Student: What is the target, and where does the binder sit?

Tutor: It is a plasmid stabilization protein from Planctomycetia, possibly just one domain of it. The binder, a nanobody, uses its CDR2 and CDR3 loops to cover a site made of the target's N-terminal strand and neighboring helices. All structures and outcomes here are computed rather than measured, so real binding may differ.

Student: Here is the target: MKPTTLHEDAEAELCQALEYYAGQRPGLDGEFRREFEEALKRIRENPLTYAVEDDDGVRYCPLRRFPYTLVYVDLNDCVWVAAMAHQHRRPRYWAIRRPSV

And the starting nanobody: QVQLVESGGGSVQAGGSLRLSCVASGDTLSTYAVGWFRQAPGKEREGVAALSARIGMTYYADSVKGRFTVSLDNAKNTVYLQMNSLKPEDTALYYCAAAGPGRYPSLDEDDYDYWGQGTQVTVSA

Computed backbone of the complex, before any changes:
């Protein structure tokens, strides 16, 4: 099973989401965290679960209860998460992001 | 790449406290997932606590929640495990581990690339 690696901006987006939900209701950040972790587990266990929507290898794993999508690529050595994309962000705003060497 | 050295182990009576340290060299831990693991005699190694400072996340095994706290001091490149209300069941060899950069923290030892040698914690009844 390949490791999962997040782009630094995806980490920042995850942190921002957690801070936002912590401010909305006690425990809501924990609910968001659990859904994110469940999504990570799904894509790690089977990276091909979600189809490539464009011809660039990018796949989309939406969260169930939250308006966020894990944007990821199945690379040879890892599952790379390019973004924790809020549904209101511009489509493909993360497209410039690249894995670290 | 990163080398980890644990310290702070020792003997303590039940109900006592200890603070373990894990000093890293070779790279900064702030972009790594860092975990604490333990192995009691005759048992499998189990995850105790994990953190990512960059994401601001911590994890705890159910058996230590509310008693243990993991933290990172960026200036000293050191991860701590504050262990309070210690029980005899906490007796084990404690290991620090790291994965990264960019790794998400977990309590699964298979997710970690770099390991320390361990520090012994003994809790008497």
């Amino acid at each position: 099973m390949k490791p999962t690696t997040l782009h630094e901006d995806a980490e920042a987006e995850l942190c921002q989401a957690l801070e936002y939900y912590a401010g909305q209701r006690p425990g809501l950040d924990g609910e968001f965290r659990r859904e994110f972790e469940e999504a990570l587990k799904r894509i790690r266990e089977n990276p091909l679960t979600y189809a490539v929507e464009d011809d660039d290898g990018v796949r989309y794993c939406p969260l169930r209860r939250f308006p966020y999508t894990l944007v990821y690529v199945d690379l040879n050595d890892c599952v790379w998460v390019a973004a924790m994309a809020h549904q209101h962000r511009r489509p493909r705003y993360w497209a410039i992001r690249r894995p670290s060497v | 790449q990163v080398q980890l050295v644990e310290s702070g182990g020792g003997s303590v009576q039940a109900g006592g406290s200890l603070r373990l340290s894990c000093v890293a060299s070779g790279d900064t831990l702030s972009t790594y997932a860092v975990g604490w693991f333990r192995q009691a005699p005759g048992k499998e190694r189990e995850g105790v606590a994990a953190l990512s400072a960059r994401i601001g996340m911590t994890y705890y095994a159910d058996s230590v929640k509310g008693r243990f706290t993991v933290s990172l001091d960026n200036a000293k490149n050191t991860v701590y495990l504050q262990m309070n209300s210690l029980k005899p069941e906490d007796t084990a060899l404690y290991y620090c581990a790291a994965a990264g950069p960019g790794r998400y923290p977990s309590l699964d030892e298979d997710d970690y690339d770099y390991w320390g040698q361990g520090t012994q914690v003994t809790v008497s009844a």

Numbering runs sequentially along each chain, without an antibody scheme. We call the best design so far the template. If I55→Q were the only difference from the starting design, would binding stay the same?

Tutor: No, it is predicted to increase greatly. In CDR2, isoleucine lies against target E11 and L14. Glutamine touches E11 and A12 and hydrogen-bonds to the backbone of E8. Binder S52 and R54 also gain hydrogen bonds, to target E11 and the L6 backbone, while M57 and T58 lose contact with target R33. A polar amide seems to suit this acidic stretch of helix. This mutant becomes the template.

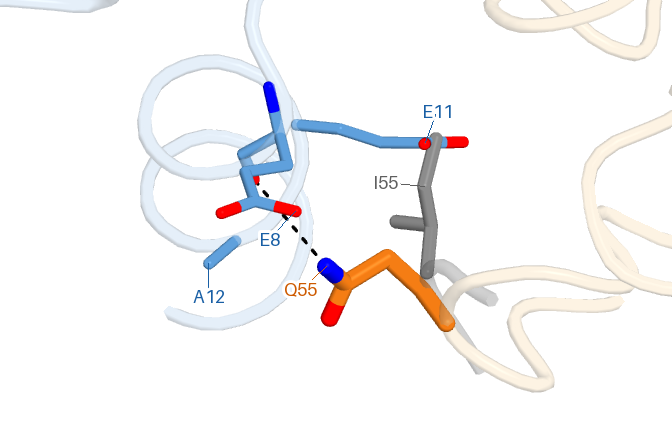
I55→Q near target E8, E11 and A12, with the old binder laid onto the new pose, the old side chain gray, the new one orange and target residues blue. Each close-up shows one of several predicted models, with close polar atoms joined by dashes; a bond that most other predictions lack is treated as absent in the text.

Student: Choose a label for Q55→G: beneficial, detrimental or neutral.

Tutor: Strongly detrimental, by prediction. Glycine keeps none of glutamine's contacts with target E8, E11 and A12. Binder R54 also loses its hold on E8 and the L6 backbone, suggesting that Q55 helps position its neighbor.

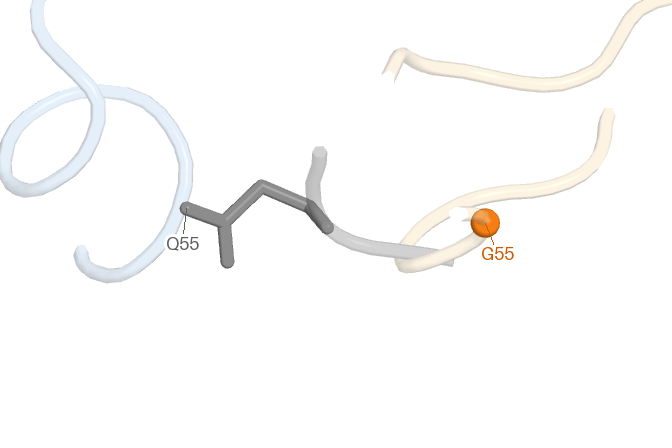
Q55→G, with the old binder laid onto the new pose and no target residue close enough to draw.

Student: True or false: with A99→G, the nanobody binds less well than the template.

Tutor: False; it is expected to bind better. Neither residue at this CDR3 position makes steady contact with the target. However, binder R103 gains a hydrogen bond to target T5, and Y104 now rests against T4 and pairs with its backbone. Glycine may let the loop settle along the target's strand. The template now carries I55→Q/A99→G.

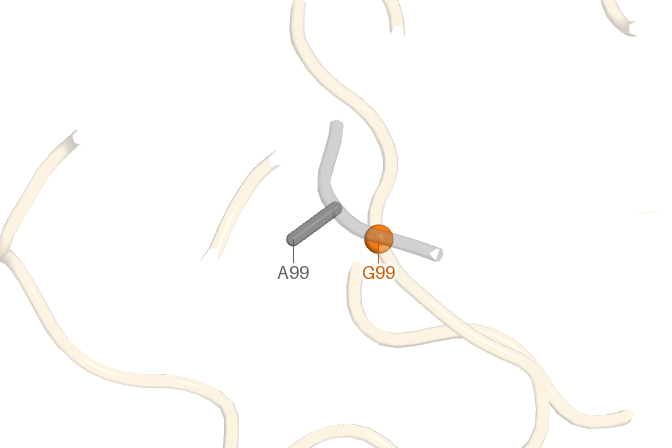
A99→G, with no target residue close enough to draw.

Student: Which binds more tightly, the Y104→D mutant or the template?

Tutor: The template, by a wide predicted margin. This CDR3 tyrosine nestles among target T4, L6, L14, F36 and E37, and hydrogen-bonds to R33, E37 and the T4 backbone. With aspartate, no reliable binding arrangement emerges. A short, charged side chain probably cannot fill this largely hydrophobic pocket, and E37 may repel it.

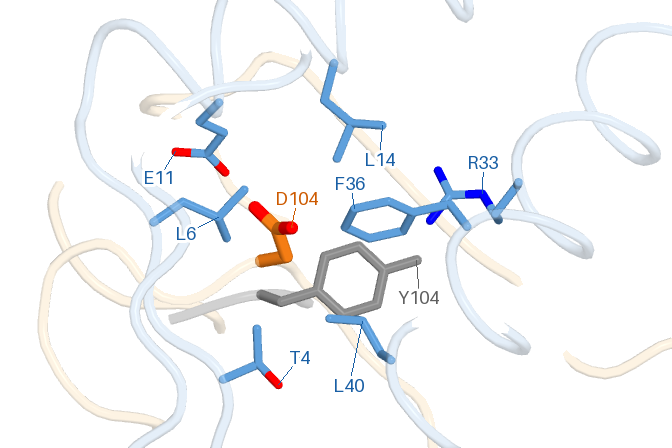
Y104→D laid onto the earlier design's pose, with target T4, L6, E11, L14, R33, F36 and L40.

Student: Is binding stronger or weaker with T58→A?

Tutor: Neither; the predictions are about equal. The CDR2 threonine only grazes target R33, and alanine makes no steady contact, so there is little to lose. Binder M57 and Y59 pick up contacts with target E19 and L18, without a net benefit. The template keeps T58.

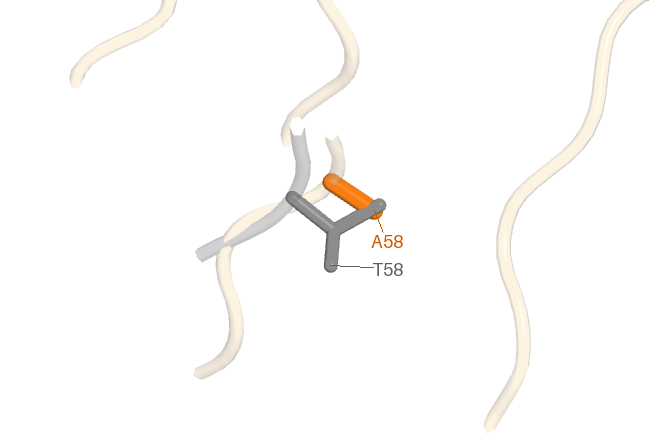
T58→A, with no target residue close enough to draw.

Student: Does R54→H weaken binding?

Tutor: Yes, it is predicted to weaken it greatly. Arginine lies along target E8 and E11, forms a salt bridge with E11 and hydrogen-bonds to the L6 backbone. Histidine merely brushes the two glutamates. Being shorter and mostly uncharged, it likely lacks both the reach and the attraction needed here.

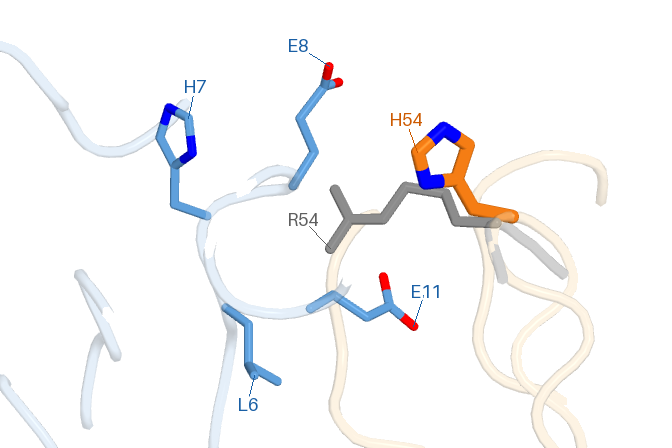
R54→H beside target L6, H7, E8 and E11.

Student: If Y104→F were the only change to the template, would binding hold steady?

Tutor: No, the modelled binding drops sharply. Phenylalanine fills the same pocket, keeps the backbone pairing with target T4 and even touches L40. But it lacks the hydroxyl, and the hydrogen bonds to target R33 and E37 disappear. Binder D110 also loses its bond to target M1. Filling the pocket is evidently not enough: its charged rim seems to need a polar partner.

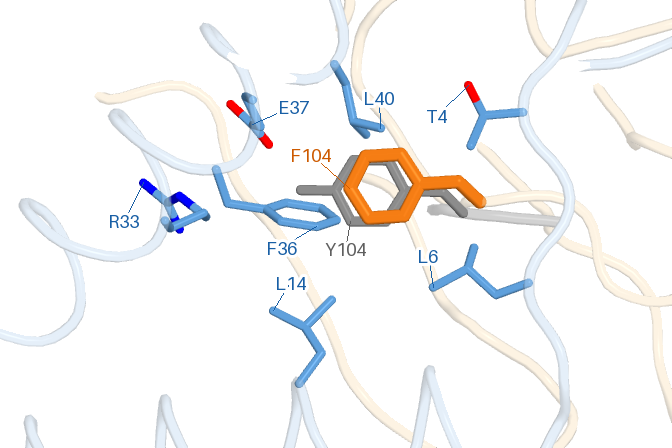
Y104→F among target T4, L6, L14, R33, F36, E37 and L40.

Student: How would you label Q55→M?

Tutor: Highly detrimental in the predictions. In the current template, glutamine touches target E11, A12 and C15, and methionine keeps E11 and C15. The wider loss is nearby: binder S52 no longer bonds to E11, and R54 lets go of E8 and the L6 backbone. Methionine is similar in size, so the amide may be what supports this polar network.

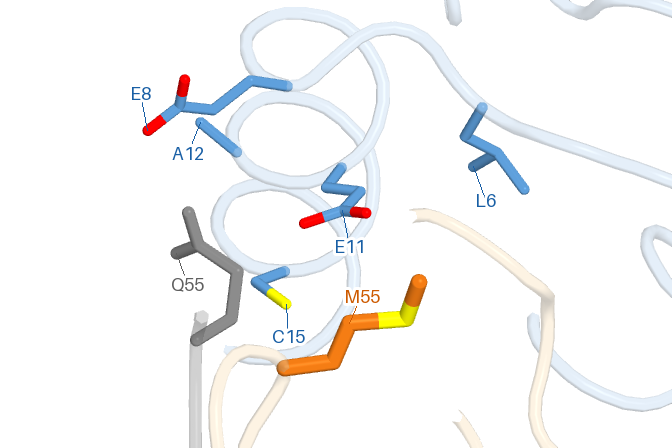
Q55→M near target L6, E8, E11, A12 and C15.

Student: True or false: M57→E makes binding worse.

Tutor: False; it is expected to bind about as well. This CDR2 methionine leans on target L14 and L18, whereas glutamate touches C15 and forms a salt bridge with R33. The charge pair may offset the lost hydrophobic contact. M57 stays.

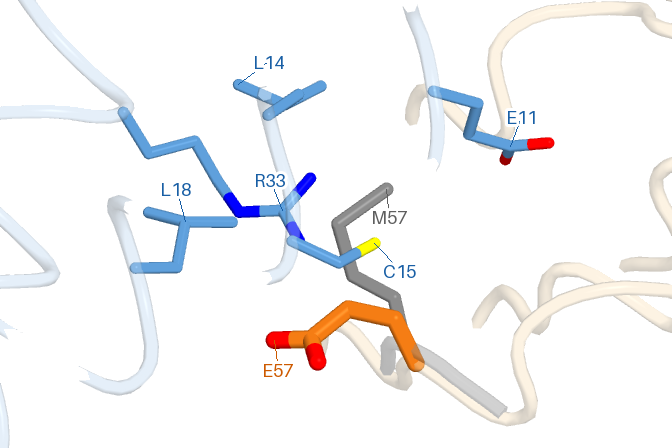
M57→E near target E11, L14, C15, L18 and R33.

Student: Compare R103→G with the template. Which binds more tightly?

Tutor: The template is predicted to, by far. This CDR3 arginine rests against target P3 and hydrogen-bonds to T5, while the glycine mutant cannot be placed on the target with confidence. Removing the side chain presumably loosens the grip on the strand, and may leave the loop too flexible beside G102.

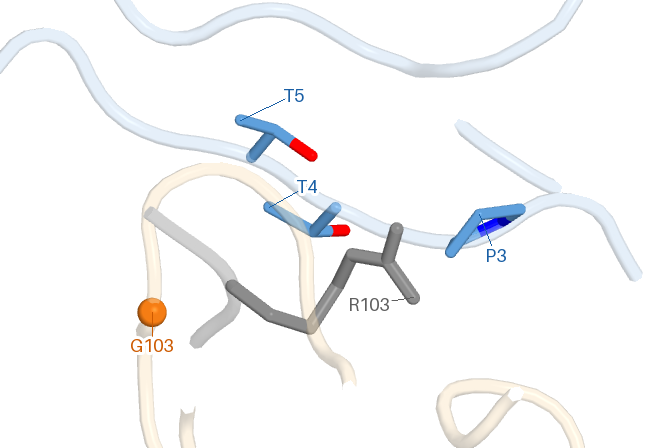
R103→G laid onto the earlier design's pose, with target P3, T4 and T5.

Student: Stronger or weaker with D111→I?

Tutor: Much weaker, as modelled. The CDR3 aspartate touches target P3, hydrogen-bonds to the T4 backbone and forms a salt bridge with R44. Isoleucine can make neither bond and only skims R44. Binder R103 and Y104 also lose their links to target T5 and T4, so the carboxylate may anchor this whole part of the loop.

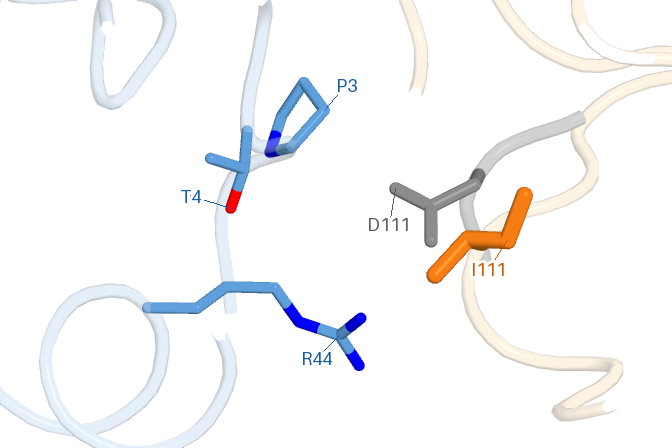
D111→I near target P3, T4 and R44.

Student: Does D110→Y, next door, weaken binding?

Tutor: No, predicted binding is about unchanged. Aspartate hydrogen-bonds to the backbone of target M1. Tyrosine instead lies against M1 and R44 and hydrogen-bonds to R44. It looks like an even trade, and the template keeps D110.

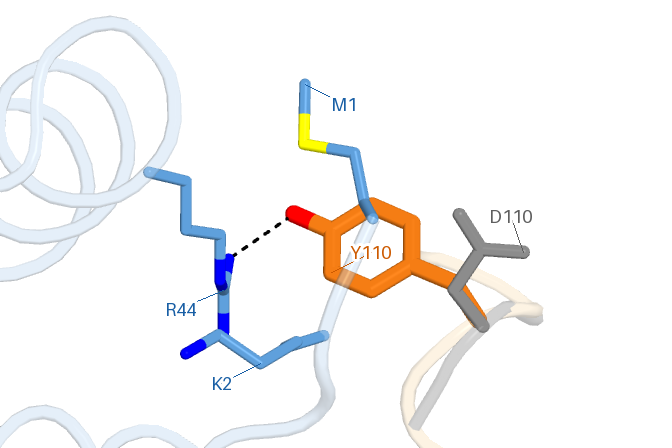
D110→Y near target M1, K2 and R44.

Student: With T58→I as the only difference, would binding remain the same?

Tutor: No, it is expected to fall a long way. Threonine's faint touch on target R33 goes, but it also goes with alanine, at no apparent cost. The contacts do not explain this result. Isoleucine's greater bulk might disturb CDR2, though that is a guess.

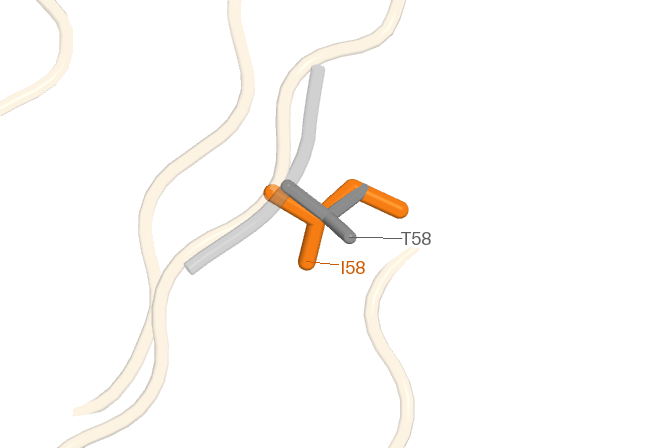
T58→I, with no target residue close enough to draw.

Student: Is R54→K beneficial, detrimental or neutral?

Tutor: Detrimental, the predictions say. Lysine keeps the positive charge and forms a salt bridge with target E8, but loses arginine's bonds to E11 and the L6 backbone. It costs less than histidine, which suggests that charge helps, while arginine's broad guanidinium group is needed to engage several partners at once.

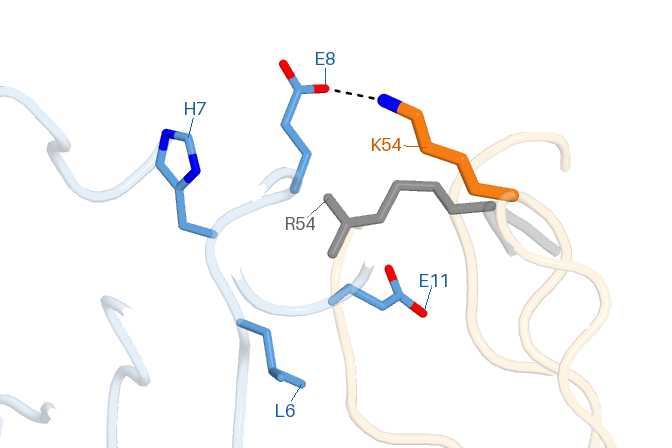
R54→K beside target L6, H7, E8 and E11.

Student: True or false: the P105→F mutant binds less well than the template.

Tutor: False; its predicted binding is better. The CDR3 proline hardly reaches target E11 and R33, whereas phenylalanine sits against C15 and R33. The larger ring plausibly fills spare room between the helices. Binder M57 also gains contact with target E19, and Y59 a hydrogen bond to E37. This mutation joins the template.

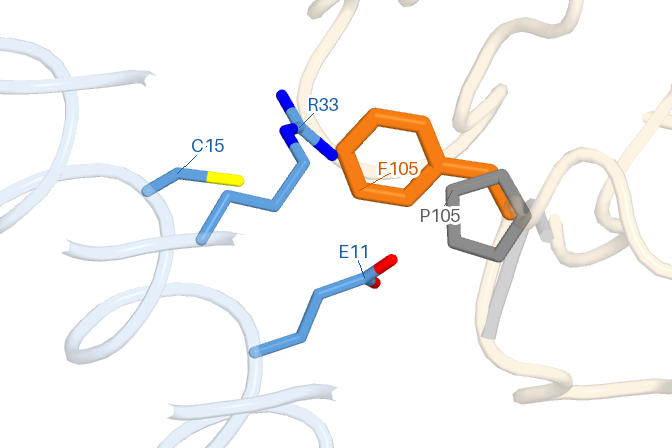
P105→F near target E11, C15 and R33.

Student: Which binds more tightly, G102→T or this template?

Tutor: Neither; they look equivalent in the predictions. Both residues pair backbone to backbone with target L6, and threonine adds contact with L6 and E11. Meanwhile, binder R54 swaps its bond to the L6 backbone for a salt bridge with E8, and F105 leaves target R33. Gains and losses seem to cancel, so G102 stays.

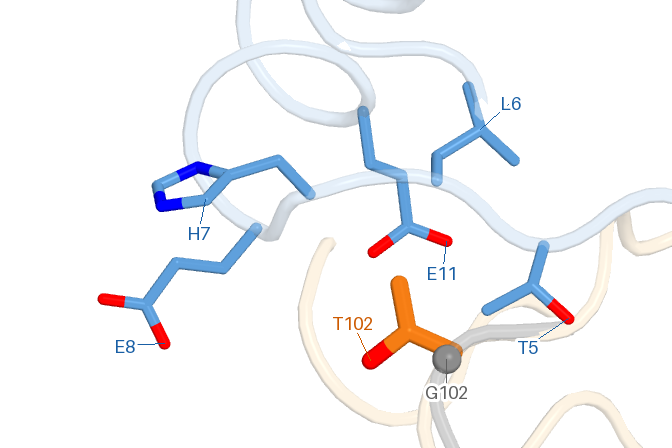
G102→T near target T5, L6, H7, E8 and E11.

Student: On the current template, does Q55→G give stronger or weaker binding?

Tutor: Weaker, by prediction. Glutamine's contacts with target E11, A12 and C15 vanish, binder S52 loses its bond to E11, and R54 again releases E8 and the L6 backbone. The drop is smaller than before, perhaps because the changes in CDR3 cushion it.

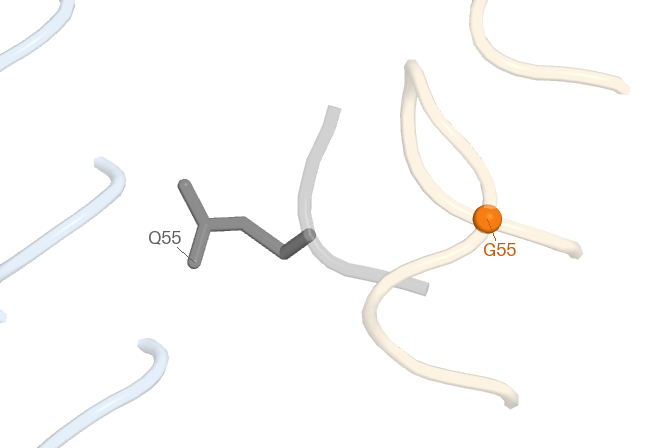
Q55→G, with the old binder laid onto the new pose and no target residue near enough to draw.

Student: Which design is best overall?

Tutor: The one carrying I55→Q/A99→G/P105→F. It is predicted to bind far better than the starting nanobody, and its interface is modelled with confidence.

Its sequence is: QVQLVESGGGSVQAGGSLRLSCVASGDTLSTYAVGWFRQAPGKEREGVAALSARQGMTYYADSVKGRFTVSLDNAKNTVYLQMNSLKPEDTALYYCAAGGPGRYFSLDEDDYDYWGQGTQVTVSA

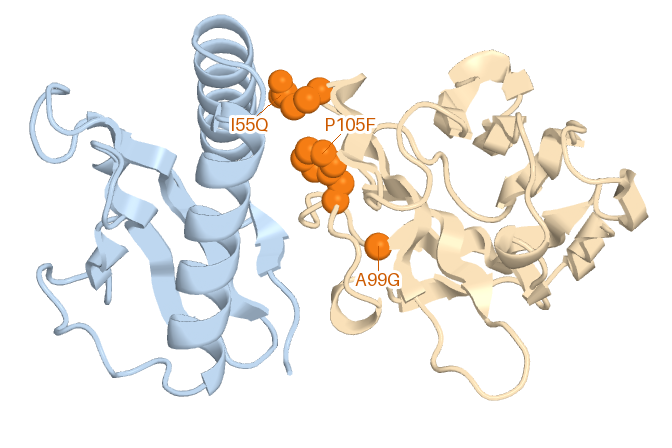
The final complex, with the target pale blue, the binder pale orange and the side chains that differ from the start as orange spheres.

Student: So what does this target want from a binder?

Tutor: The predictions favor a tyrosine at binder position 104, with its ring in the pocket formed by target L6, L14, F36 and L40 and its hydroxyl available to R33 and E37. Along the target's N-terminal stretch, they favor backbone pairing from positions 102 and 104, arginine at 103 for P3 and T5, and aspartate at 111 for the T4 backbone and R44. Facing the acidic helix, they favor arginine at 54, supported by glutamine at 55. Glycine at 99 and phenylalanine at 105 improve the modelled fit.

Binder positions 57, 102 and 110 each tolerate the one alternative tried, and 58 accepts alanine but not isoleucine. Avoid stripping the side chain from 55 or 103, putting a hydrophobic residue at 55 or 111, or placing an acid in the pocket. Even the conservative swaps R54→K and Y104→F give up hydrogen bonds and are predicted to weaken binding.